Student: The target is the DUF3558 domain-containing protein from Plantactinospora sp. KBS50, possibly a single domain of it: MPVTVSRSGGFAGGAETIAVRADGSWTRKGSGSPRSGSLTAEQRNRLWSLLGDPRLAGEAGTHQRQGCADTYEWTVAAGSTKVDYTECLAPANRPPVAAAVAELVDTATR

The starting design is a minibinder of 64 residues: SEEVLALLTPEERELYEMLMARNGNGYAVLAAYAAKYPDVSDEEFESFVERIEAVMEKIAKAQQ

Predicted starting complex, target first:
């Protein structure tokens, strides 16, 4: 039951991949040295609530718009569900559960 | 299925039913466990994760 959150694009164009195990342990790999750690109990419980939300499956697929430049692209992959979205979307148009997962995981693994 | 249930201990059958009630979503099971036992230790939580993952693996093997 791992979850993967990936970020690519932005001004620098680099890619980062964050893998979180069900016990809350994580790794983050990208342009710098790889890092690892563990989520707090509060962070992991929030993450599981988001990943267990039945709305997530309905967000599967690609959420994009034309004309985006120098913005981050996010991928959230959990089980058979994969959600891709661009930060170029207005916040109200982003997939809400997947974006909350990406924000939580990105913030918790900095 | 009856083939999967034959591979499971009584405890694992209880976990299997929790999974099936949540469409096989292991994270929903973990969220429910954390909500039911808010004082669970990290060690006990990790043990539950291992037991759920073992049941999920047995289900996956039976479907091959």
């Amino acid at each position: 039951m791992p979850v993967t959150v990936s970020r690519s694009g932005g001004f620098a164009g680099g890619a980062e991949t964050i893998a979180v195990r069900a016990d809350g342990s994580w790794t983050r790999k990208g342009s710098g040295s790889p890092r690892s750690g563990s989520l707090t109990a509060e962070q992991r419980n929030r993450l599981w609530s988001l990943l267990g939300d039945p709305r997530l499956a309905g967000e599967a697929g690609t959420h994009q718009r034309q004309g985006c430049a120098d913005t981050y692209e996010w991928t959230v992959a959990a089980g058979s569900t994969k959600v891709d979205y661009t930060e170029c979307l207005a916040p109200a148009n982003r997939p809400p559960v997947a974006a909350a997962v990406a924000e939580l995981v990105d913030t918790a693994t900095r | 299925s009856e083939e999967v249930l034959a591979l499971l201990t009584p405890e694992e059958r209880e976990l299997y039913e929790m999974l099936m009630a949540r469409n096989g979503n292991g994270y929903a099971v973990l969220a429910a466990y954390a909500a039911k036992y808010p004082d669970v230790s990290d060690e006990e939580f990790e043990s539950f994760v291992e037991r759920i993952e073992a049941v999920m693996e047995k289900i996956a093997k039976a479907q091959q």

Where do they meet?

Tutor: Every structure and outcome here is computed, and none comes from measurement. The site spans a helical stretch of the target, including R44, N45, W48, L51 and G52, and loop residues such as M1, A22 and D23.

On the binder's third helix, Y27 lies against target M1, W48 and L51 and hydrogen-bonds to the M1 backbone. Binder L30 touches target M1 and W48, while binder A28 and A31 meet G52 and W48, respectively. On the binder's fourth helix, D42 forms a salt bridge with target R44, F45 rests against target R44 and W48, and E46 sits near the similarly charged target D23. Binder V49 meets target A22, and M56 meets target M1.

Each mutant is compared with the parent, the best design so far.

Student: What happens with N25→Q/F45→M in the binder?

Tutor: It ranks far worse, and the mutant cannot be placed reliably on the target. N25, in a loop, only grazes target L51 and G52, whereas F45 lays a ring against target R44 and W48. Losing that flat surface may matter, but the two replacements are not separated.

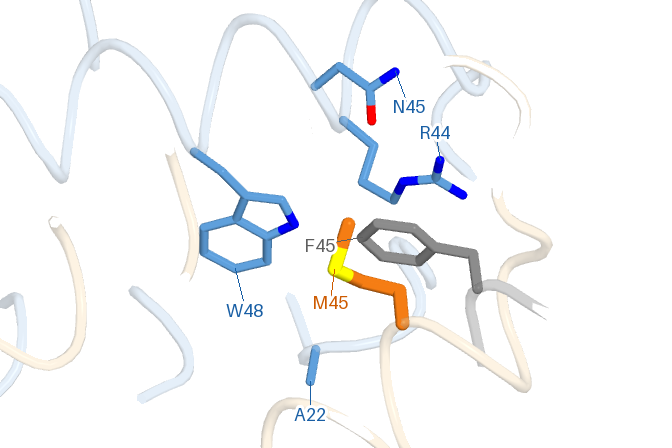
F45→M near target R44 and W48, with the old side chain gray, the new one orange and target residues blue. Each close-up shows one of several predicted models, with close polar atoms joined by dashes; the description keeps to bonds found in a majority of the models.

Student: And Y27→F/E53→W?

Tutor: That is a large predicted loss, with no dependable binding arrangement. Phenylalanine lacks the hydroxyl that Y27 can offer the target M1 backbone. On the fourth helix, tryptophan adds bulk where E53 only brushes target M1 and A22. Either could be responsible.

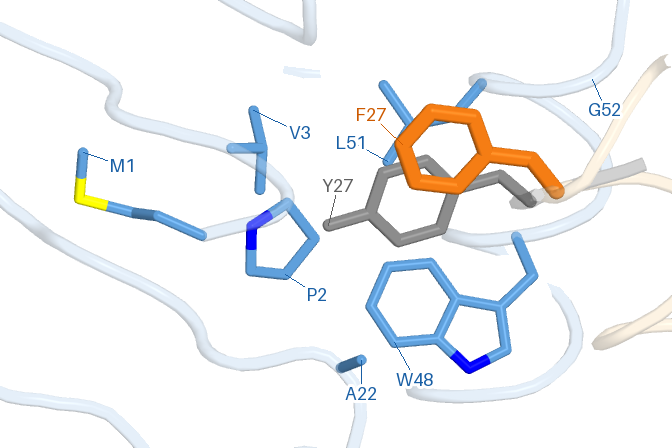
Y27→F among target M1, P2, W48 and L51.

Student: What about D42→E alone?

Tutor: It ranks about level with the parent, which stays. Both acids form the salt bridge with target R44, so this contact seems to tolerate an extra methylene.

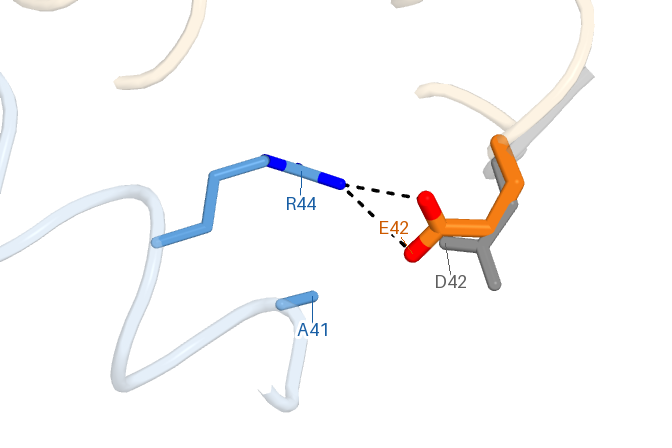
D42→E beside target A41 and R44.

Student: How does R22→H, on the second helix, fare?

Tutor: Predicted binding is essentially unchanged, and the replacement is not kept. Neither side chain makes lasting contact with the target, which probably explains the indifference.

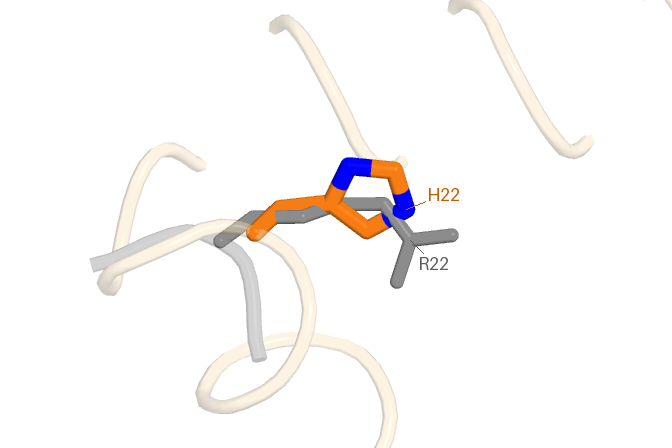
R22→H, with no target residue close enough to draw.

Student: What does N25→E/Y27→V do?

Tutor: This mutant scores far below the parent, and its position on the target is uncertain. Valine is probably too short to span target M1, W48 and L51 as tyrosine does, though the new charge in the binder's loop may also contribute.

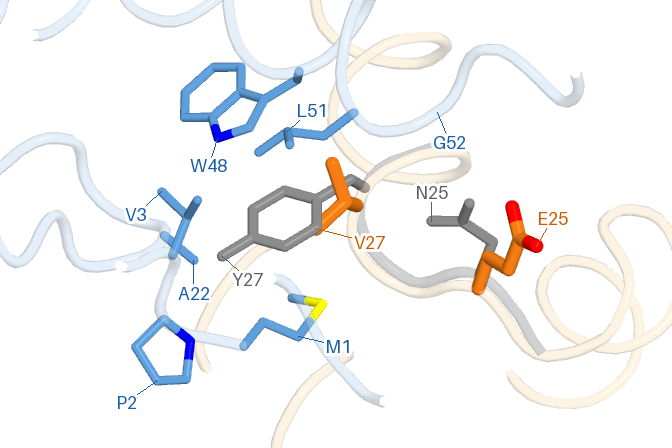
N25→E/Y27→V overlaid on the parent's pose, near target M1, W48, L51 and G52.

Student: And A28→S/A34→Y, both on the third helix?

Tutor: The pair is predicted to bind worse. Serine loosens the contact that A28 has with target G52. Tyrosine reaches target A41 and N45, where A34 hardly meets N45, but the added contact does not yield a net gain.

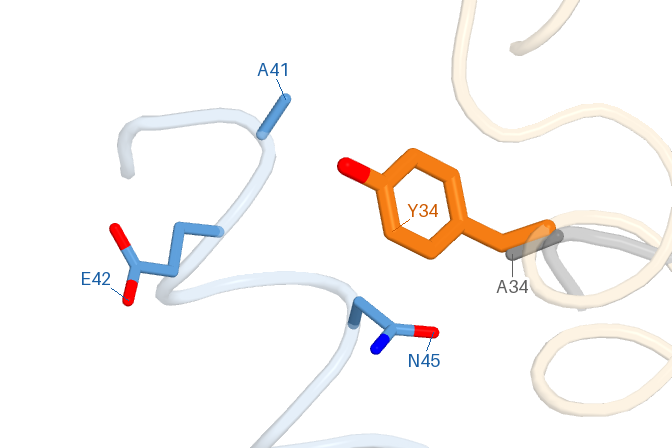
A34→Y near target A41, E42 and N45.

Student: How about Y27→F/A28→V?

Tutor: It ranks far worse, and no convincing complex emerges. The Y27 hydroxyl is missing again, and branched valine may crowd target G52. Glycine has no side chain, so the binder can approach the backbone closely there, leaving little spare room. The two effects cannot be told apart.

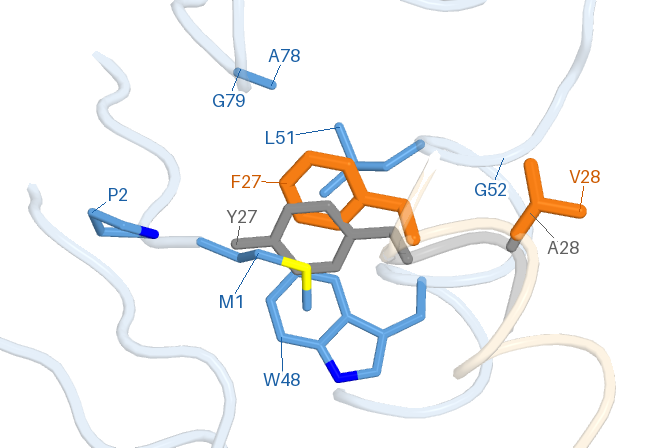
Y27→F/A28→V near target M1, W48, L51 and G52.

Student: What comes of V49→D?

Tutor: It is predicted to destabilize the complex greatly, leaving no reliable placement. Valine provides a nonpolar contact with target A22. Aspartate would probably have to shed water there without a charge partner to compensate.

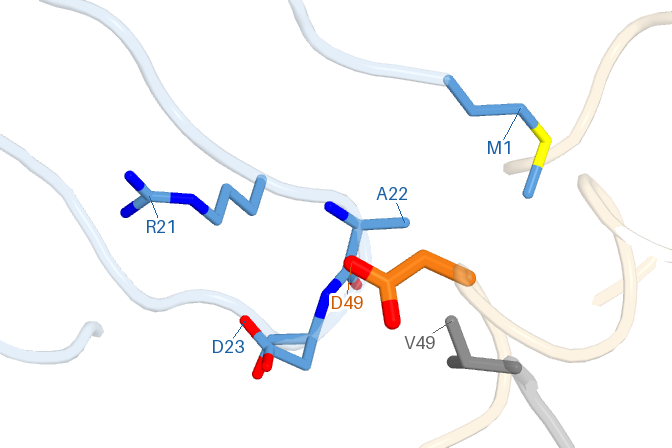
V49→D overlaid on the parent's pose, near target M1, R21, A22 and D23.

Student: And F45→Y?

Tutor: This mutant is predicted to bind better and becomes the parent. Phenylalanine simply rests on target R44 and W48. Tyrosine lies against target D23 and R44 and hydrogen-bonds to both target W48 and the A22 backbone. The likely benefit is that the ring stays while its new hydroxyl finds polar partners. The close approach of binder E46 to target D23 also disappears.

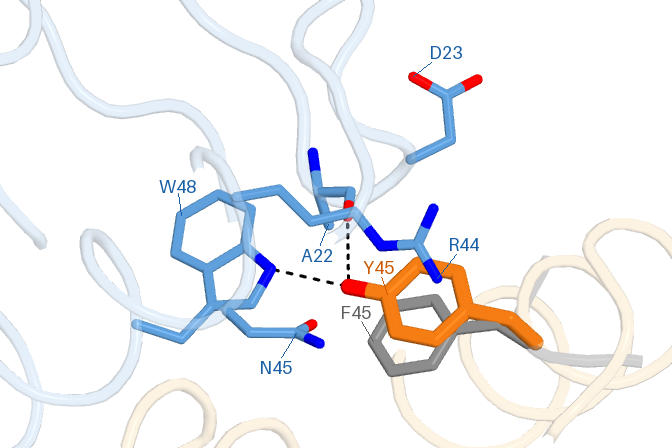
F45→Y among target A22, D23, R44 and W48.

Student: With Y45 in place, what does A34→L do?

Tutor: It scores below the new parent. Alanine now sits against target N45, and leucine does the same, but the salt bridge from binder D42 to target R44 is lost. The extra bulk may shift how the helices sit.

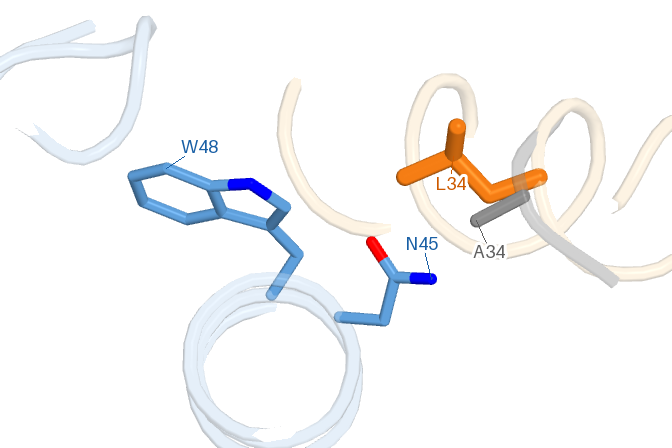
A34→L beside target N45 and W48.

Student: What about A31→V/A34→E?

Tutor: The predicted loss is large. Valine keeps alanine's contact with target W48. Position 34 trades its contact with target N45 for a salt bridge to R44, and binder N25 gains a hydrogen bond to the target L51 backbone. However, binder D42 loses its own bridge to R44, and binder E46 again nears target D23. A new salt bridge may merely displace an existing one, and valine may be too bulky.

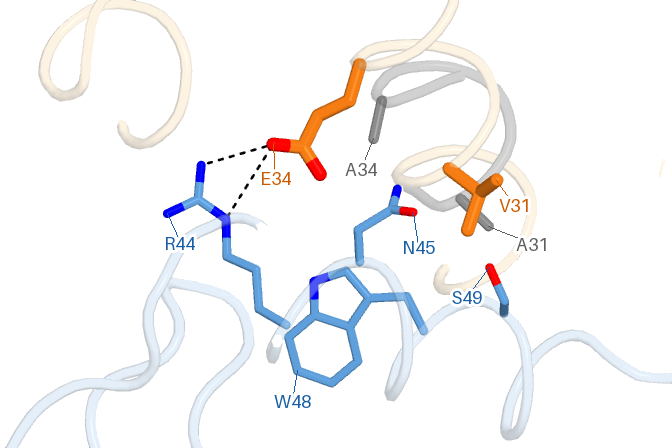
A31→V/A34→E near target R44, N45, W48 and S49.

Student: And Y27→D/L30→F?

Tutor: It is predicted to bind far worse, with no trustworthy docked position. In this parent, Y27 nestles among target M1, W48, L51 and A78 and hydrogen-bonds to the target P2 backbone. Aspartate puts a charge in that largely nonpolar patch, and phenylalanine may not fit where L30 meets target M1 and W48.

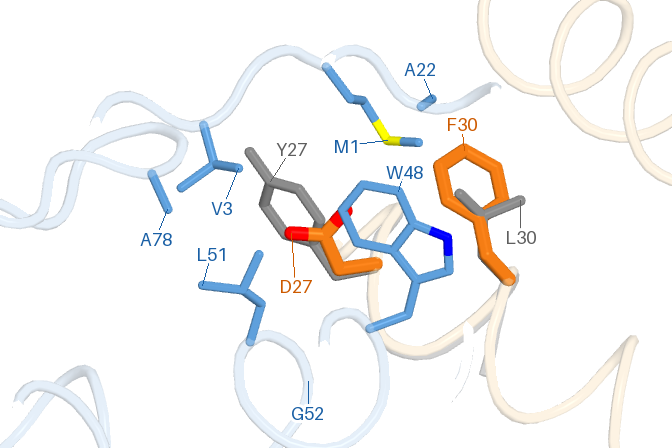
Y27→D/L30→F overlaid on the parent's pose, near target M1, W48, L51 and A78.

Student: How does L30→M compare?

Tutor: It ranks worse. Both residues touch target M1 and W48, so the contacts do not explain the difference. Perhaps flexible methionine costs more to hold in place.

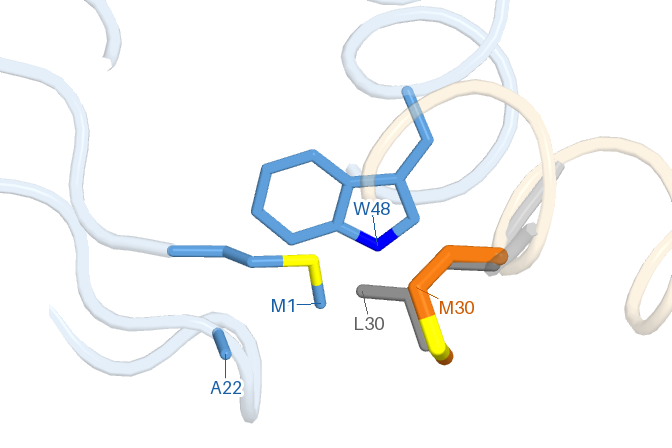
L30→M near target M1, A22 and W48.

Student: What happens with A28→Y?

Tutor: It is predicted to destabilize the complex. Alanine fits against target G52, whereas tyrosine only skims it, and binder E46 moves close to target D23. This single replacement suggests that a small side chain suits position 28.

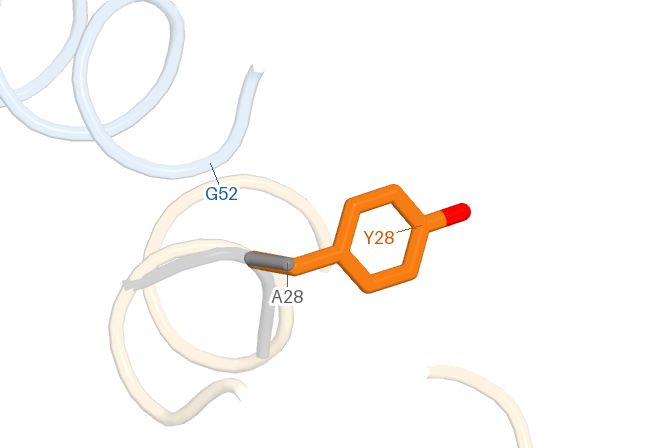
A28→Y beside target G52.

Student: And M56→E?

Tutor: It scores about the same, so the parent keeps methionine. Glutamate still lies against target M1, presumably through its methylene groups, which suggests some latitude here.

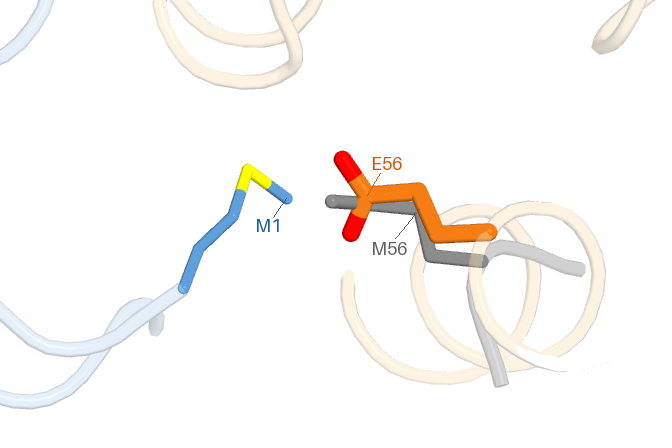
M56→E beside target M1.

Student: What about A28→L/M56→Q?

Tutor: That mutant scores far below the parent. The two positions still meet target G52 and M1, respectively, but binder A34 loses its contact with target N45, and binder E46 approaches target D23. Since position 56 tolerates glutamate and position 28 fares poorly with tyrosine, leucine is the likelier cause, though it is not isolated.

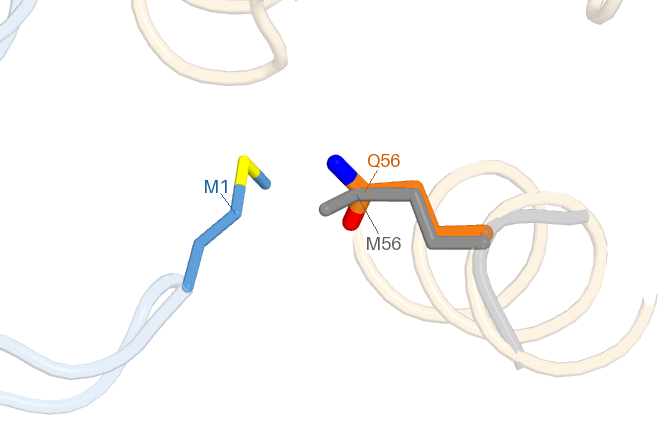
M56→Q beside target M1.

Student: How does G26→T/E53→L fare?

Tutor: It ranks far worse. On the third helix, threonine presses against target M1, which glycine scarcely reaches. Leucine, however, gives up the hydrogen bond that E53 makes to the M1 backbone in this parent, and binder E46 closes on target D23. The lost bond, crowding by threonine, or both could account for it.

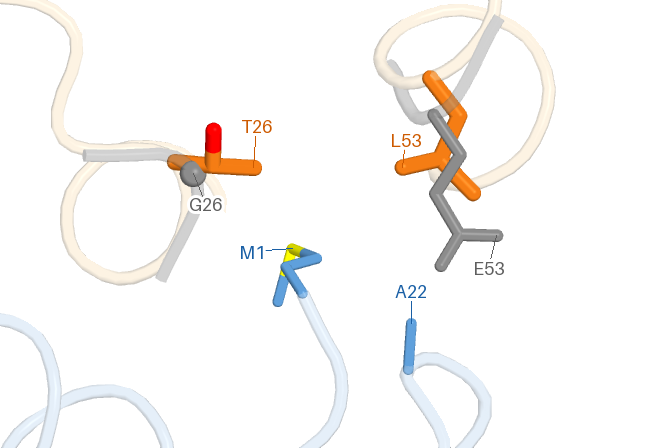
G26→T/E53→L near target M1 and A22.

Student: And E46→N/I52→L, on the fourth helix?

Tutor: This is a predicted gain, and both replacements pass into the parent. Leucine settles against target M1, which isoleucine only brushes. Asparagine, like glutamate, has little contact with target D23, but it removes a negative charge near that acid. Closer packing and less repulsion are both plausible, and neither replacement can take the credit alone.

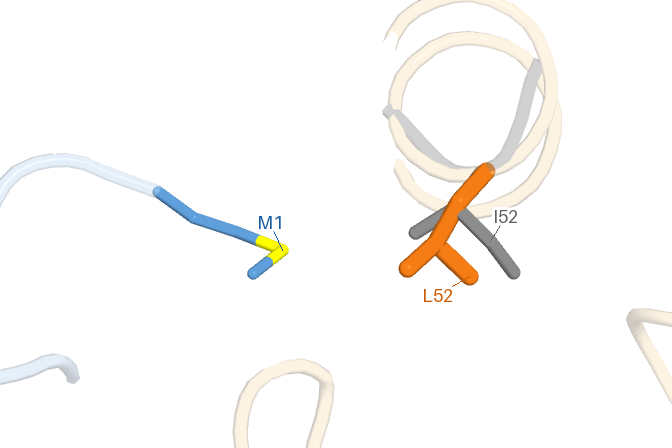
I52→L beside target M1.

Student: What does A34→N/E53→D do?

Tutor: It is predicted to bind worse and is not kept. Asparagine retains the contact with target N45 and adds a hydrogen bond to it. Aspartate loses both E53's packing against target M1 and its hydrogen bond to that backbone. It keeps the charge but probably lacks the reach, although a larger residue at 34 may also cost something.

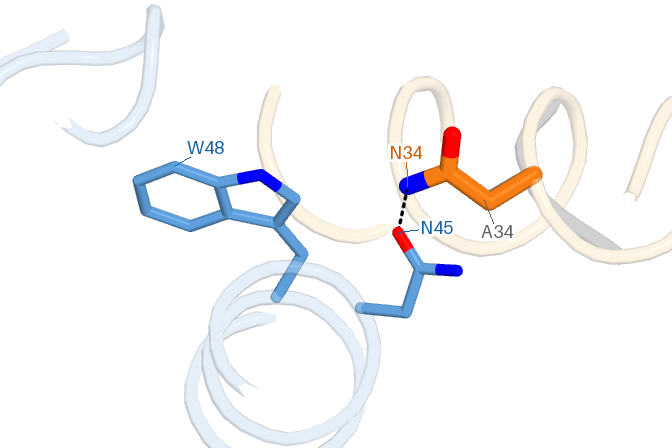
A34→N near target N45 and W48.

Student: Which design comes out best overall?

Tutor: The one carrying F45→Y/E46→N/I52→L ranks far better than the start, and its interface is predicted with confidence. Its sequence is: SEEVLALLTPEERELYEMLMARNGNGYAVLAAYAAKYPDVSDEEYNSFVERLEAVMEKIAKAQQ

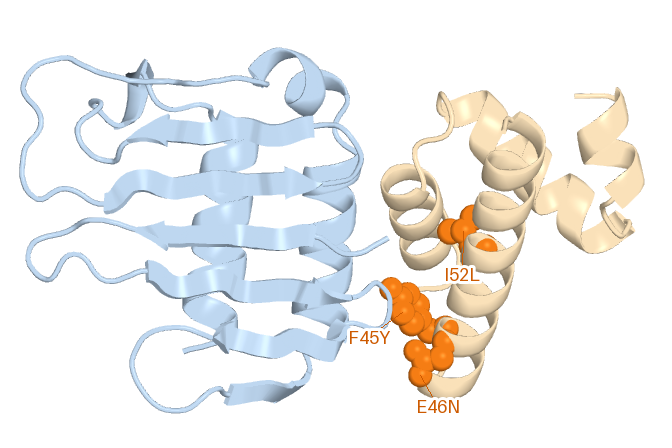
The final complex, with the target pale blue, the binder pale orange and the side chains of F45→Y/E46→N/I52→L as orange spheres.

Student: So what does this target want from a binder?

Tutor: The predictions favor nonpolar cover over target M1, W48, L51 and A22, anchored by two binder tyrosines that both pack and hydrogen-bond. The evidence for Y45 comes from a single replacement. Every mutant lacking Y27 ranks far worse, though each carries a second change. Around these anchors, the favored binder has leucine at 30 and 52, valine at 49, and small alanines at 28, 31 and 34.

Among the binder's polar positions, the predictions favor either acid at 42 for target R44, glutamate at 53 to reach the target M1 backbone, and possibly a neutral residue at 46 near target D23. Position 56 accepts methionine or glutamate. They disfavor aspartate at 49, added bulk at the three alanines, and new contacts that come at the expense of the binder's D42 salt bridge or E53 hydrogen bond.